# A nanobody against a DUF397 domain-containing protein

How does a binder grip a surface where long, charged side chains mingle with small residues that offer little to bury? Charged groups are comfortable in water, and a partner has to repay them for the water it displaces. That is the problem posed by this site on a DUF397 domain-containing protein from Pseudonocardiaceae.

The target sequence, which may be one domain of the protein: MDLVERAATPSVGTRRAWRIHCSDVVNRERCLTVVVDKGKVVLVGPPGETAVLSAGQLGQLRTALREAADQAER

The starting binder, a nanobody of 121 residues: QVQLQESGGGLVQAGGSLRLSCAASRSISIFDSVNWYRQPPGMQRELVATITSGGDINYADSVKGRFTISRDRARNTVYLQMNSLKPEDTGVYYCNAEEINDREHLLTDYWGQGTQVTVSS

Computed backbone of the complex, before any changes:
């Protein structure tokens, strides 16, 4: 283990992510985020809330999921 | 580029307190979240606390009621106030920030170098 090198070396990571606007059940503006992480597609919803999407917002989610699935299969 | 620098670690007796600082080289308002992680000796890194751009705050169960995350936008700094420290809080504490670029569909993680916290019994 090289704890000295890890402590001395700042790092940056990138992942593909798509932010989808949505609402919660009381109509507050929230986001649902689609992230690709090590071959997995992760949906990060509003913390402790339900995500509600209109038809147009659902279309954006569909597109994001298609792109994420393609990225994850690589 | 973004640089994160932690400070405030050290050796402290059980029951004591420390305040960690994470200074960012750019406005912390650009991050979707700023997080504190820790890595105990010989163990995996674990999330300790998070503050989102909207001000939502979450803690790991093991630190709730003892640790407080806060931010100072004017100083581009996020803090972790650690009270009632226990030997099991020993580890390297890392600051992490996440930024989402909607145009490029990228989530970028920035990590600091870490600061050692040692809690003696």
């Amino acid at each position: 283990m090289d704890l000295v090198e890890r402590a001395a070396t700042p790092s940056v990571g990138t992942r593909r992510a798509w932010r989808i606007h949505c609402s919660d059940v009381v109509n507050r503006e929230r986001c649902l985020t689609v992230v690709v992480d090590k071959g997995k597609v992760v949906l990060v919803g509003p913390p402790g809330e339900t995500a509600v999407l209109s038809a147009g917002q659902l279309g954006q989610l569909r597109t994001a999921l298609r792109e994420a699935a393609d990225q994850a299969e690589r | 580029q973004v640089q994160l620098q932690e400070s405030g670690g050290g050796l402290v007796q059980a029951g004591g307190s420390l305040r960690l600082s994470c200074a960012a080289s750019r406005s912390i308002s650009i991050f979707d979240s700023v997080n504190w992680y820790r890595q105990p000796p010989g163990m995996q890194r674990e999330l300790v606390a998070t503050i989102t751009s909207g001000g939502d705050i979450n803690y790991a169960d093991s630190v709730k009621g003892r640790f407080t995350i806060s931010r100072d936008r004017a100083r581009n700094t996020v803090y972790l106030q650690m009270n009632s420290l226990k030997p099991e809080d020993t580890g390297v504490y890392y600051c992490n920030a996440e930024e989402i670029n909607d145009r490029e569909h990228l989530l970028t993680d920035y990590w600091g170098q870490g600061t050692q916290v040692t809690v003696s019994s």

Every structure and outcome here is computed, and none comes from a binding experiment. Residues are numbered sequentially along each chain, without an antibody numbering scheme, and CDR1, CDR2 and CDR3 are the nanobody's variable loops. Each candidate is made from the working design, meaning the best so far, and is compared with it.

## The CDR loops and the target's strand around G13

What does I57→V do to binding strength? Binder I57 lies in CDR2 and has no assignable contacts, because the starting design has no reliable placement on the target.

Predicted binding is essentially unaffected, and the change is not kept. Valine, one carbon smaller, makes no lasting contact with the target.

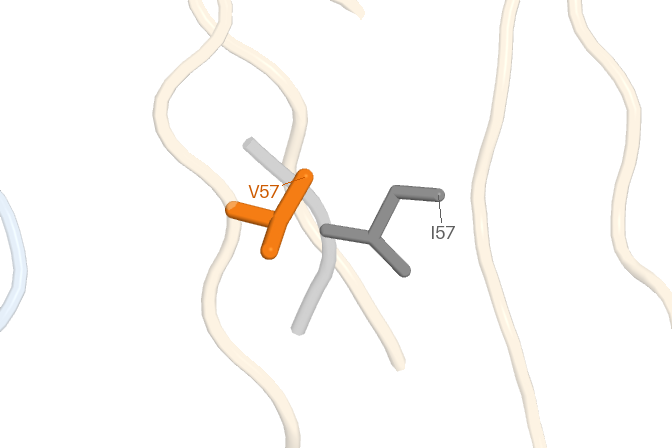
I57→V, with the old side chain gray and the new one orange; target residues, blue in the close-ups, are too distant to appear here. Only one of the repeated predictions is pictured each time, with dashes for its possible hydrogen bonds; the text follows the consensus of the predictions, so the two can differ.

Does the candidate with L107→F and D109→S lose affinity? Both positions are in CDR3, and neither has a defined partner in the starting design.

Yes, some predicted affinity is lost, so the starting design stays. The candidate has an extra aromatic ring and one less negative charge, but it cannot be placed reliably either, and contacts do not explain the difference.

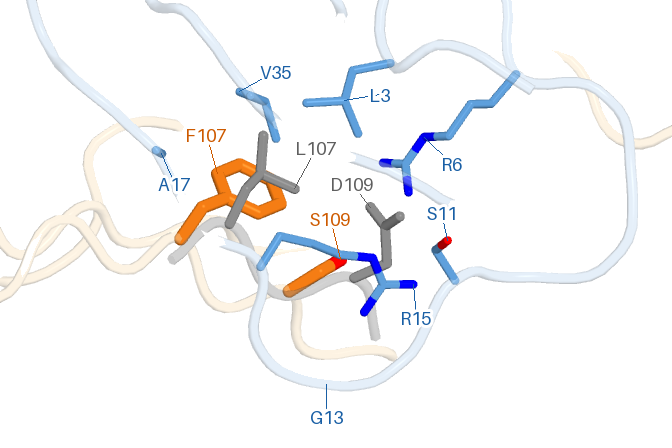
L107→F and D109→S, with target residues including G13, R15, A17 and V35.

After E98→D and D109→Y, which replace two CDR3 acids with no established contacts, how well does the nanobody bind?

Better than before, by prediction, and this becomes the working design. Y109 forms a backbone-to-backbone hydrogen bond with target G13, lies against target G13, T14 and R15, and hydrogen bonds to that arginine. D98 finds no consistent partner. Glycine leaves room for a flat ring to approach the strand, which makes the tyrosine a plausible source of the gain, although the two changes are not separated.

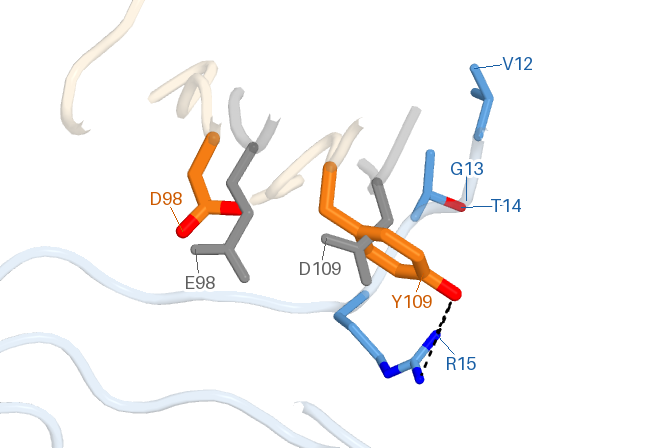
D109→Y and E98→D, with target V12, G13, T14 and R15.

What is the verdict on T108→L with Y109→I? Binder T108 rests against target T14, while Y109 covers target G13 to R15.

Unfavorable: modelled binding is much weaker, and both changes are dropped. The nanobody no longer settles in a definite position. Both replacements remove a hydroxyl, and isoleucine also gives up the flat ring, so greasy bulk alone seems a poor match for this strand.

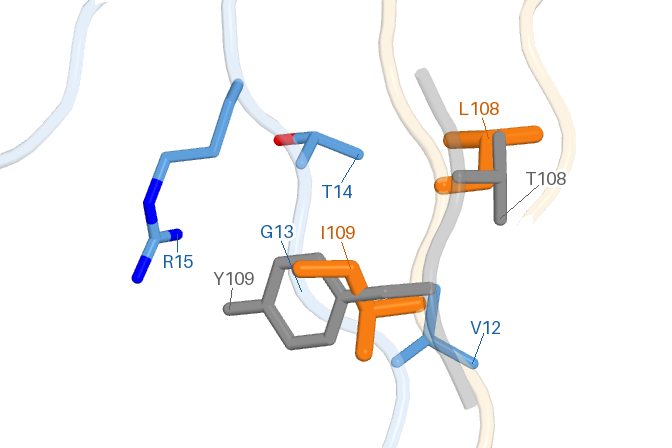
Y109→I and T108→L, shown with target V12 through R15.

Do L106→G and L107→I make a weaker binder? In CDR3, L106 only grazes target R15, R16 and A17, whereas L107 pairs its backbone with target R15 and leans on target A17.

Yes, far weaker in the prediction, with no dependable docking, so the leucines stay. Glycine may make the loop too flexible, and isoleucine's branch next to the backbone may disturb the fit. Either could be responsible.

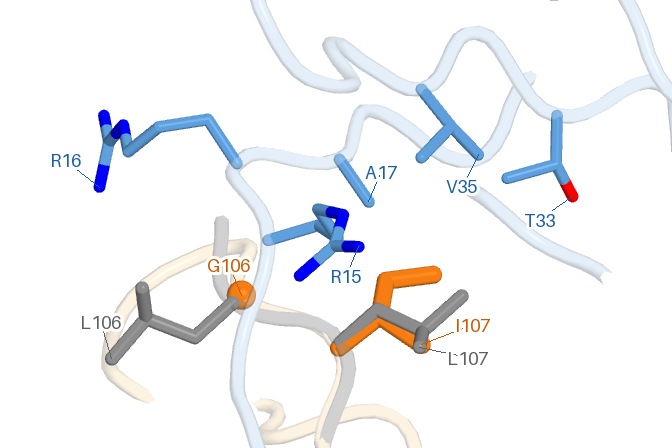
L107→I and L106→G laid onto the working design's pose, with target R15, R16, A17, T33 and V35.

## The charged patch at target R19, E29 and R30

How do D32→N and G54→R affect binding strength? D32 in CDR1 forms a salt bridge with target R19, and G54 in CDR2 has no regular contact.

Predicted strength increases, and both changes are carried forward. N32 holds target R19 through a hydrogen bond. R54 reaches target E29, packing against it, forming a salt bridge and hydrogen bonding to its backbone. This new attachment probably outweighs the lost charge pair at position 32, though the gain belongs to the two changes together.

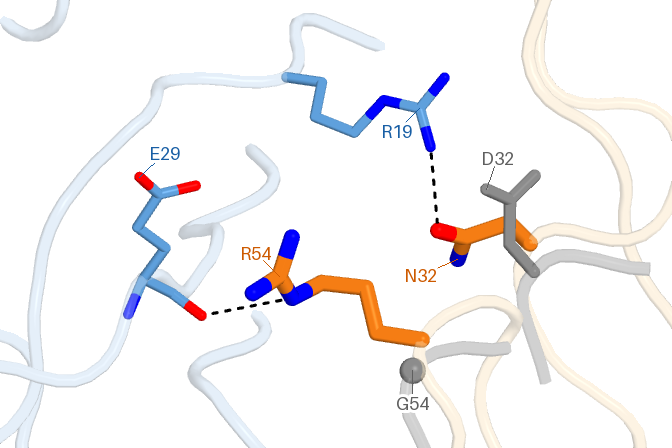
G54→R and D32→N, with target R19 and E29.

Does D56→G, which removes a CDR2 salt bridge to target R30, cost affinity?

No, the candidate is predicted to gain affinity, and it becomes the working design. G56 only brushes target R30 and P47, but its neighbors adjust. Binder T50 now sits against target P47, and R54 trades its hydrogen bond to the backbone of target E29 for one to target H21 and a backbone hydrogen bond with target R30. Glycine's small size and flexibility may let the whole loop seat better, which can be worth more than a salt bridge.

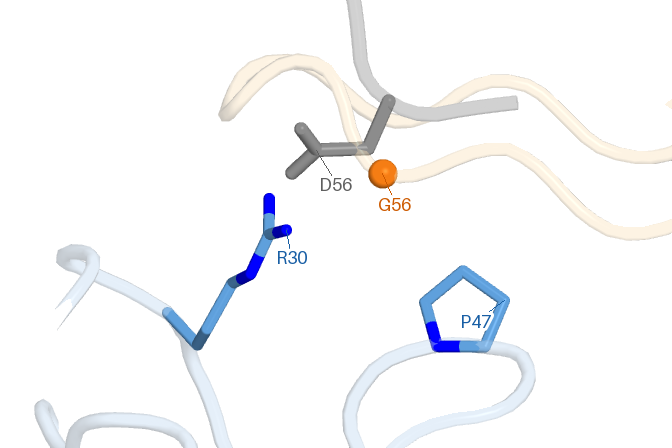
D56→G, with target R30 and P47.

How well does the nanobody bind after N32→D and Y109→K? N32 hydrogen bonds to target R19, and Y109 now spans target V12 to R15 with its hydrogen bonds intact.

It is expected to bind far less well, and the candidate, which has no clear bound position, is set aside. An earlier working design docks with D32, so suspicion falls mainly on the lysine, which lacks a ring and would bring positive charge close to target R15.

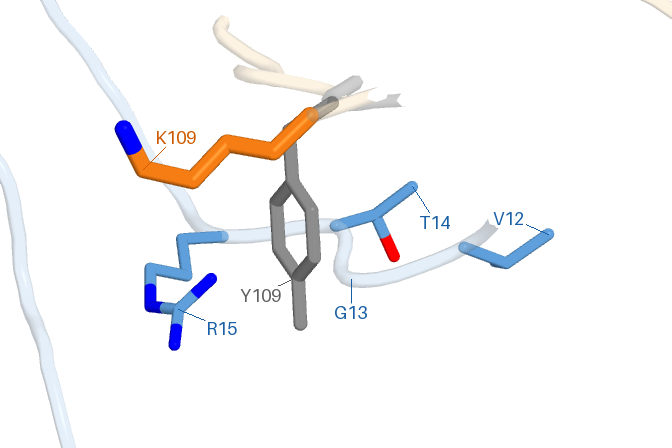
Y109→K, with target V12, G13, T14 and R15.

What is the verdict on G56→D plus D102→Y? G56 lightly touches target R30 and P47, and D102 in CDR3 lies against target R19 in a salt bridge.

Unfavorable: computed binding is far weaker, no trustworthy complex emerges, and neither change is kept. Restoring D56 undoes an earlier gain, while tyrosine cannot balance the arginine's charge. Since earlier designs dock with D56, losing D102 probably adds damage of its own.

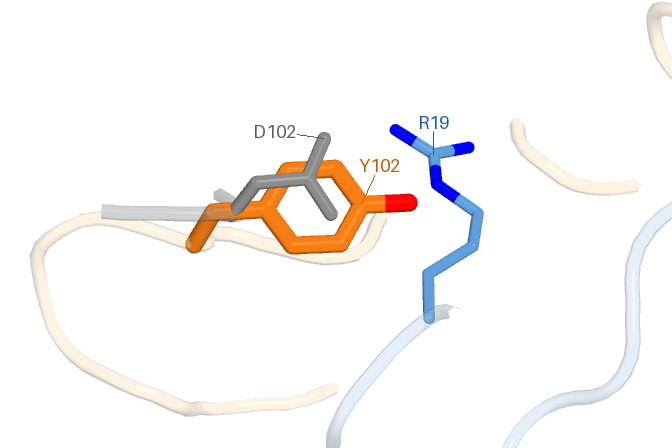
D102→Y laid onto the working design's pose, with target R19.

## CDR2 near target P47, and the CDR3 backbone pairing

Do T50→E and T108→H weaken the binder? T50 in CDR2 touches target P47, and T108 in CDR3 touches target T14.

Yes, predicted binding is much weaker, and both threonines stay. The candidate's position on the target is uncertain. Each change puts a larger side chain where a compact one fits, and proline offers glutamate no compensating charge, so either site could be at fault.

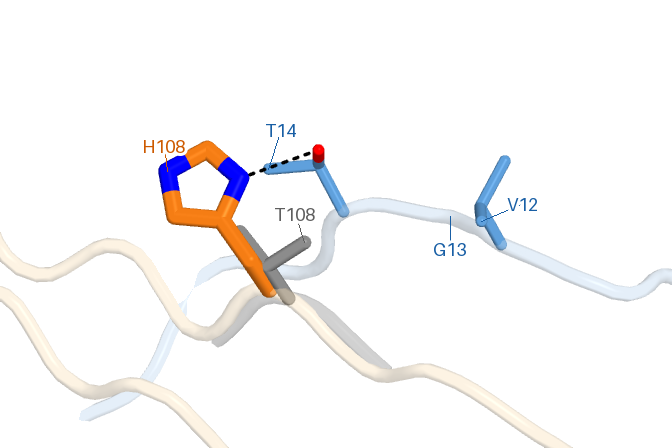
T108→H, with target V12, G13 and T14.

What is the impact of T52→I, at another CDR2 threonine that rests on target P47?

Modelled binding strength decreases, so T52 is retained. Isoleucine still meets the proline, but binder T50 loses its own contact there, R54 loses its backbone hydrogen bond with target R30, and binder N58 comes away from target G48. The larger side chain appears to keep its contact at the expense of the surrounding loop.

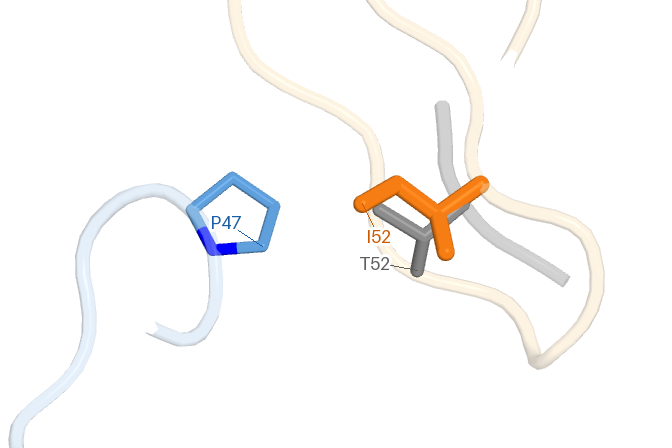
T52→I, with target P47.

Is affinity lost with R54→N and H105→F? R54 lies along target E29, R30 and C31, with a salt bridge to the first and hydrogen bonds to target H21 and R30. H105 in CDR3 makes backbone hydrogen bonds with target R16 and A17 and sits against target W18.

Yes, the predicted loss is large, and the working design stands. N54 merely skims target E29 to C31, apparently too short, and without the charge, to replace arginine. F105 preserves the contacts with target A17 and W18 but loses the bond to R16. Both positions give something up, so neither takes the blame alone.

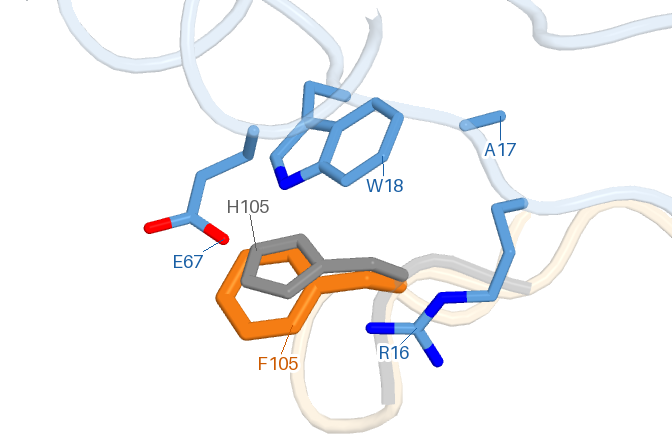
H105→F, with target R16, A17, W18 and E67.

After T52→K and L107→D, how well does the nanobody hold on? T52 contacts target P47, while L107 pairs with the backbone of target R15 and nestles against R15 and A17.

Far less well, the prediction says, and the candidate is discarded without a settled docking position. Both changes put charge where neutral side chains pack, probably at a cost in shedding water. An arginine nearby is no guarantee that an aspartate will fit.

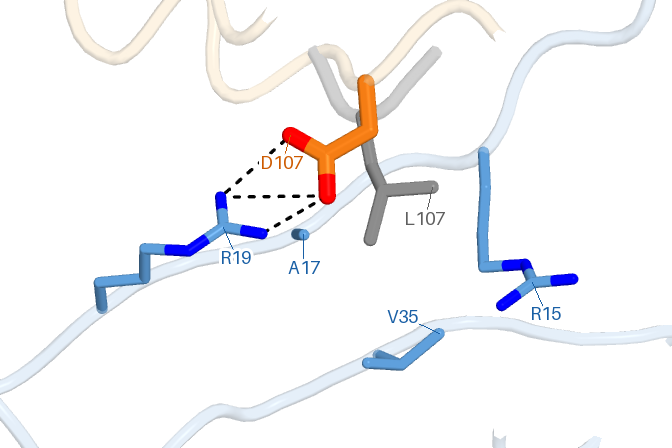
L107→D, with target R15, A17, R19 and V35.

What is the verdict when L107→D comes with Y109→T instead? Between them, the original CDR3 residues cover target V12 to R15 and A17.

Unfavorable: expected binding is much weaker, with no convincing placement, and both changes are rejected. Backbone hydrogen bonds remain chemically possible with these smaller residues, which suggests that the pairing also needs side-chain packing to hold it in place.

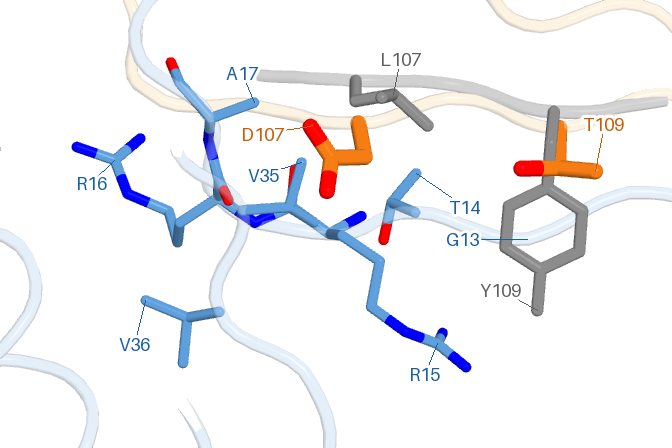
Y109→T and L107→D laid onto the working design's pose, with target G13 through A17, V35 and V36.

Do F31→L and I57→Y make a weaker binder? F31 in CDR1 has no persistent target contact, and I57 in CDR2 just reaches target P47.

No, a stronger one by prediction, and both changes enter the working design. L31 still has no stable partner, and Y57 makes only glancing contact with the proline. The contacts do not explain this gain or show which change provides it.

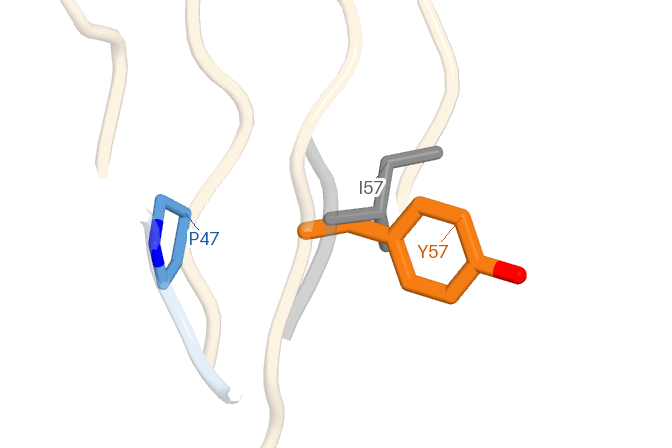
I57→Y, with target P47.

## Side chains facing target T14, R19 and their neighbors

What happens to binding strength with T50→Y and T108→N? These binder threonines lie against target P47 and T14, respectively.

Computed strength falls sharply, the complex becomes ill-defined, and the threonines are kept. Tyrosine may crowd the proline, while asparagine lacks threonine's methyl group and its preference for extended strands. These are the same positions as in the T50→E and T108→H candidate, and their effects remain entangled.

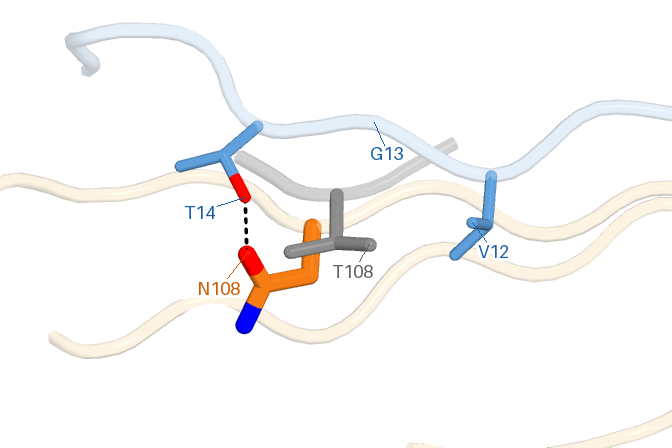
T108→N, with target V12, G13 and T14.

Does the candidate with Y57→T and D102→Y lose affinity? Y57 grazes target P47, and D102 packs and pairs its charge with target R19.

Yes, a great deal of predicted affinity is lost, along with any reliable placement, so the working design is unchanged. D102→Y has now fared badly beside two different changes. That points to the salt bridge as important, although the loss of Y57 may contribute here.

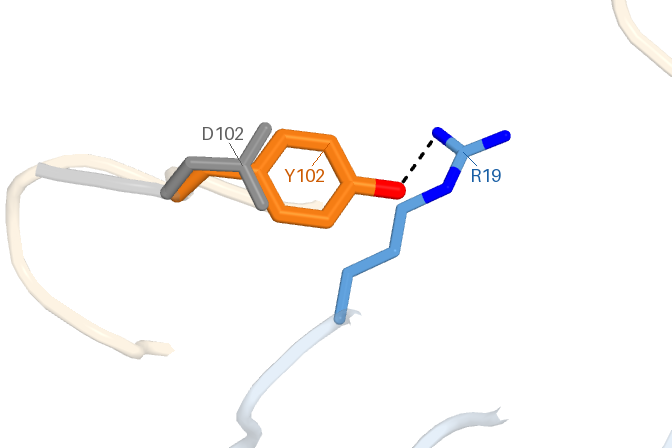
D102→Y, with target R19.

How well does the nanobody bind with T50→Y and L106→D? T50 meets target P47, and L106 in CDR3 now rests on target T14.

Much less well, as modelled, and neither change is adopted. No firm bound arrangement is found. Tyrosine may again be too large for position 50, and aspartate would replace a nonpolar contact with a group that prefers water.

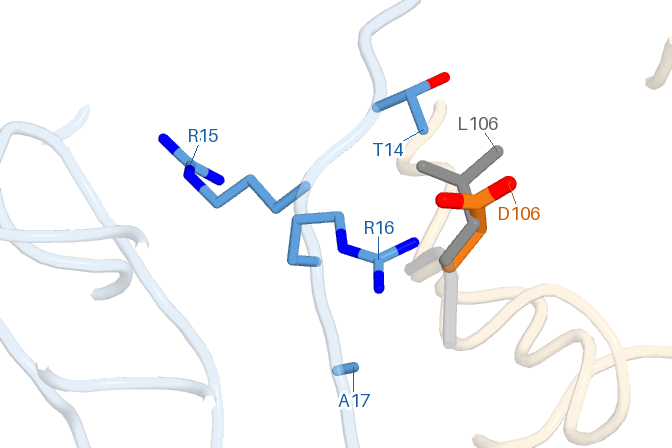
L106→D, with target T14, R15, R16 and A17.

What is the verdict on H105→Q with Y109→D? These CDR3 rings lie along the same target strand, H105 at R16 to W18 and Y109 at V12 to R15.

Unfavorable: predicted binding is far weaker, the nanobody has no secure placement, and the candidate is dropped. Removing both rings probably strips away packing that supports the paired backbones. Position 109 also returns to the aspartate of the starting design, which likewise cannot be placed.

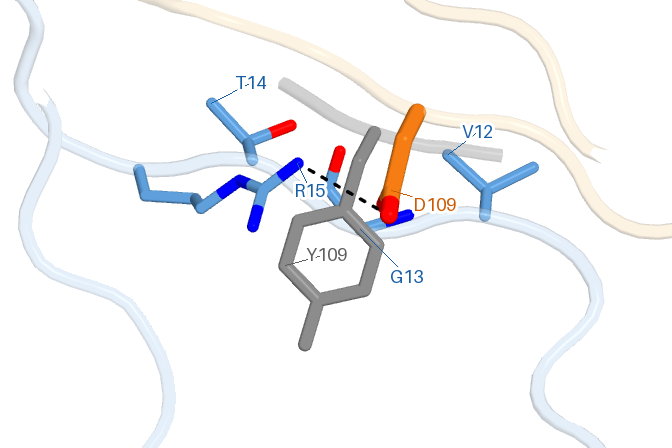
Y109→D, with target V12, G13, T14 and R15.

## The whole interface

Which design comes out best overall?

It carries F31→L, D32→N, G54→R, D56→G, I57→Y, E98→D and D109→Y. It is predicted to bind far better than the start, with a confidently modelled interface.

Its sequence: QVQLQESGGGLVQAGGSLRLSCAASRSISILNSVNWYRQPPGMQRELVATITSRGGYNYADSVKGRFTISRDRARNTVYLQMNSLKPEDTGVYYCNADEINDREHLLTYYWGQGTQVTVSS

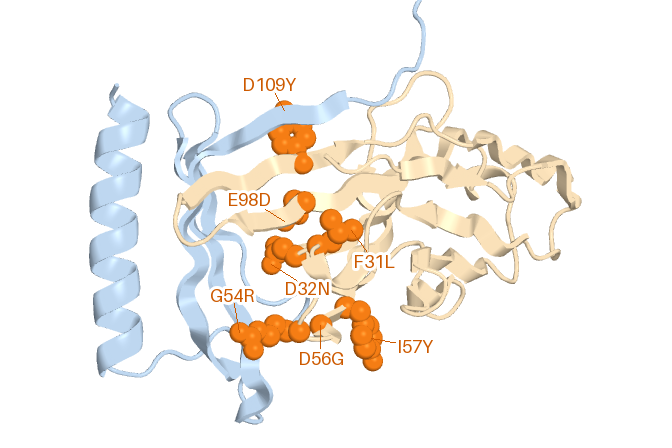
The whole final complex, with the target pale blue, the binder pale orange and the side chains that differ from the start as orange spheres.

What does this target want from a binder?

The predictions favor a CDR3 that runs alongside the target's strand. Binder H105, L107 and Y109, followed by framework W111, pair their backbones with target A17, R15, G13 and S11, respectively. The favored side chains add packing: tyrosine at 109, leucines at 106 and 107, a compact threonine at 108, and histidine at 105 against target W18.

They also favor charge where it has a well-placed partner. An acid at binder position 102 meets target R19, which also hydrogen bonds to binder N32, and a long arginine at 54 reaches target E29 and H21. Around target P47, small residues do best in CDR2, with threonines at 50 and 52 and glycine at 56. Binder L31 and Y57 are favored as a pair, for reasons the contacts leave open.

The predictions argue against extra bulk or charge at 50 and 52, acids at 56, 106 or 107, and giving up Y109, R54 or D102. Of these preferences, only those at 52 and 56 rest on single changes, and the others are inferred from changes made in pairs.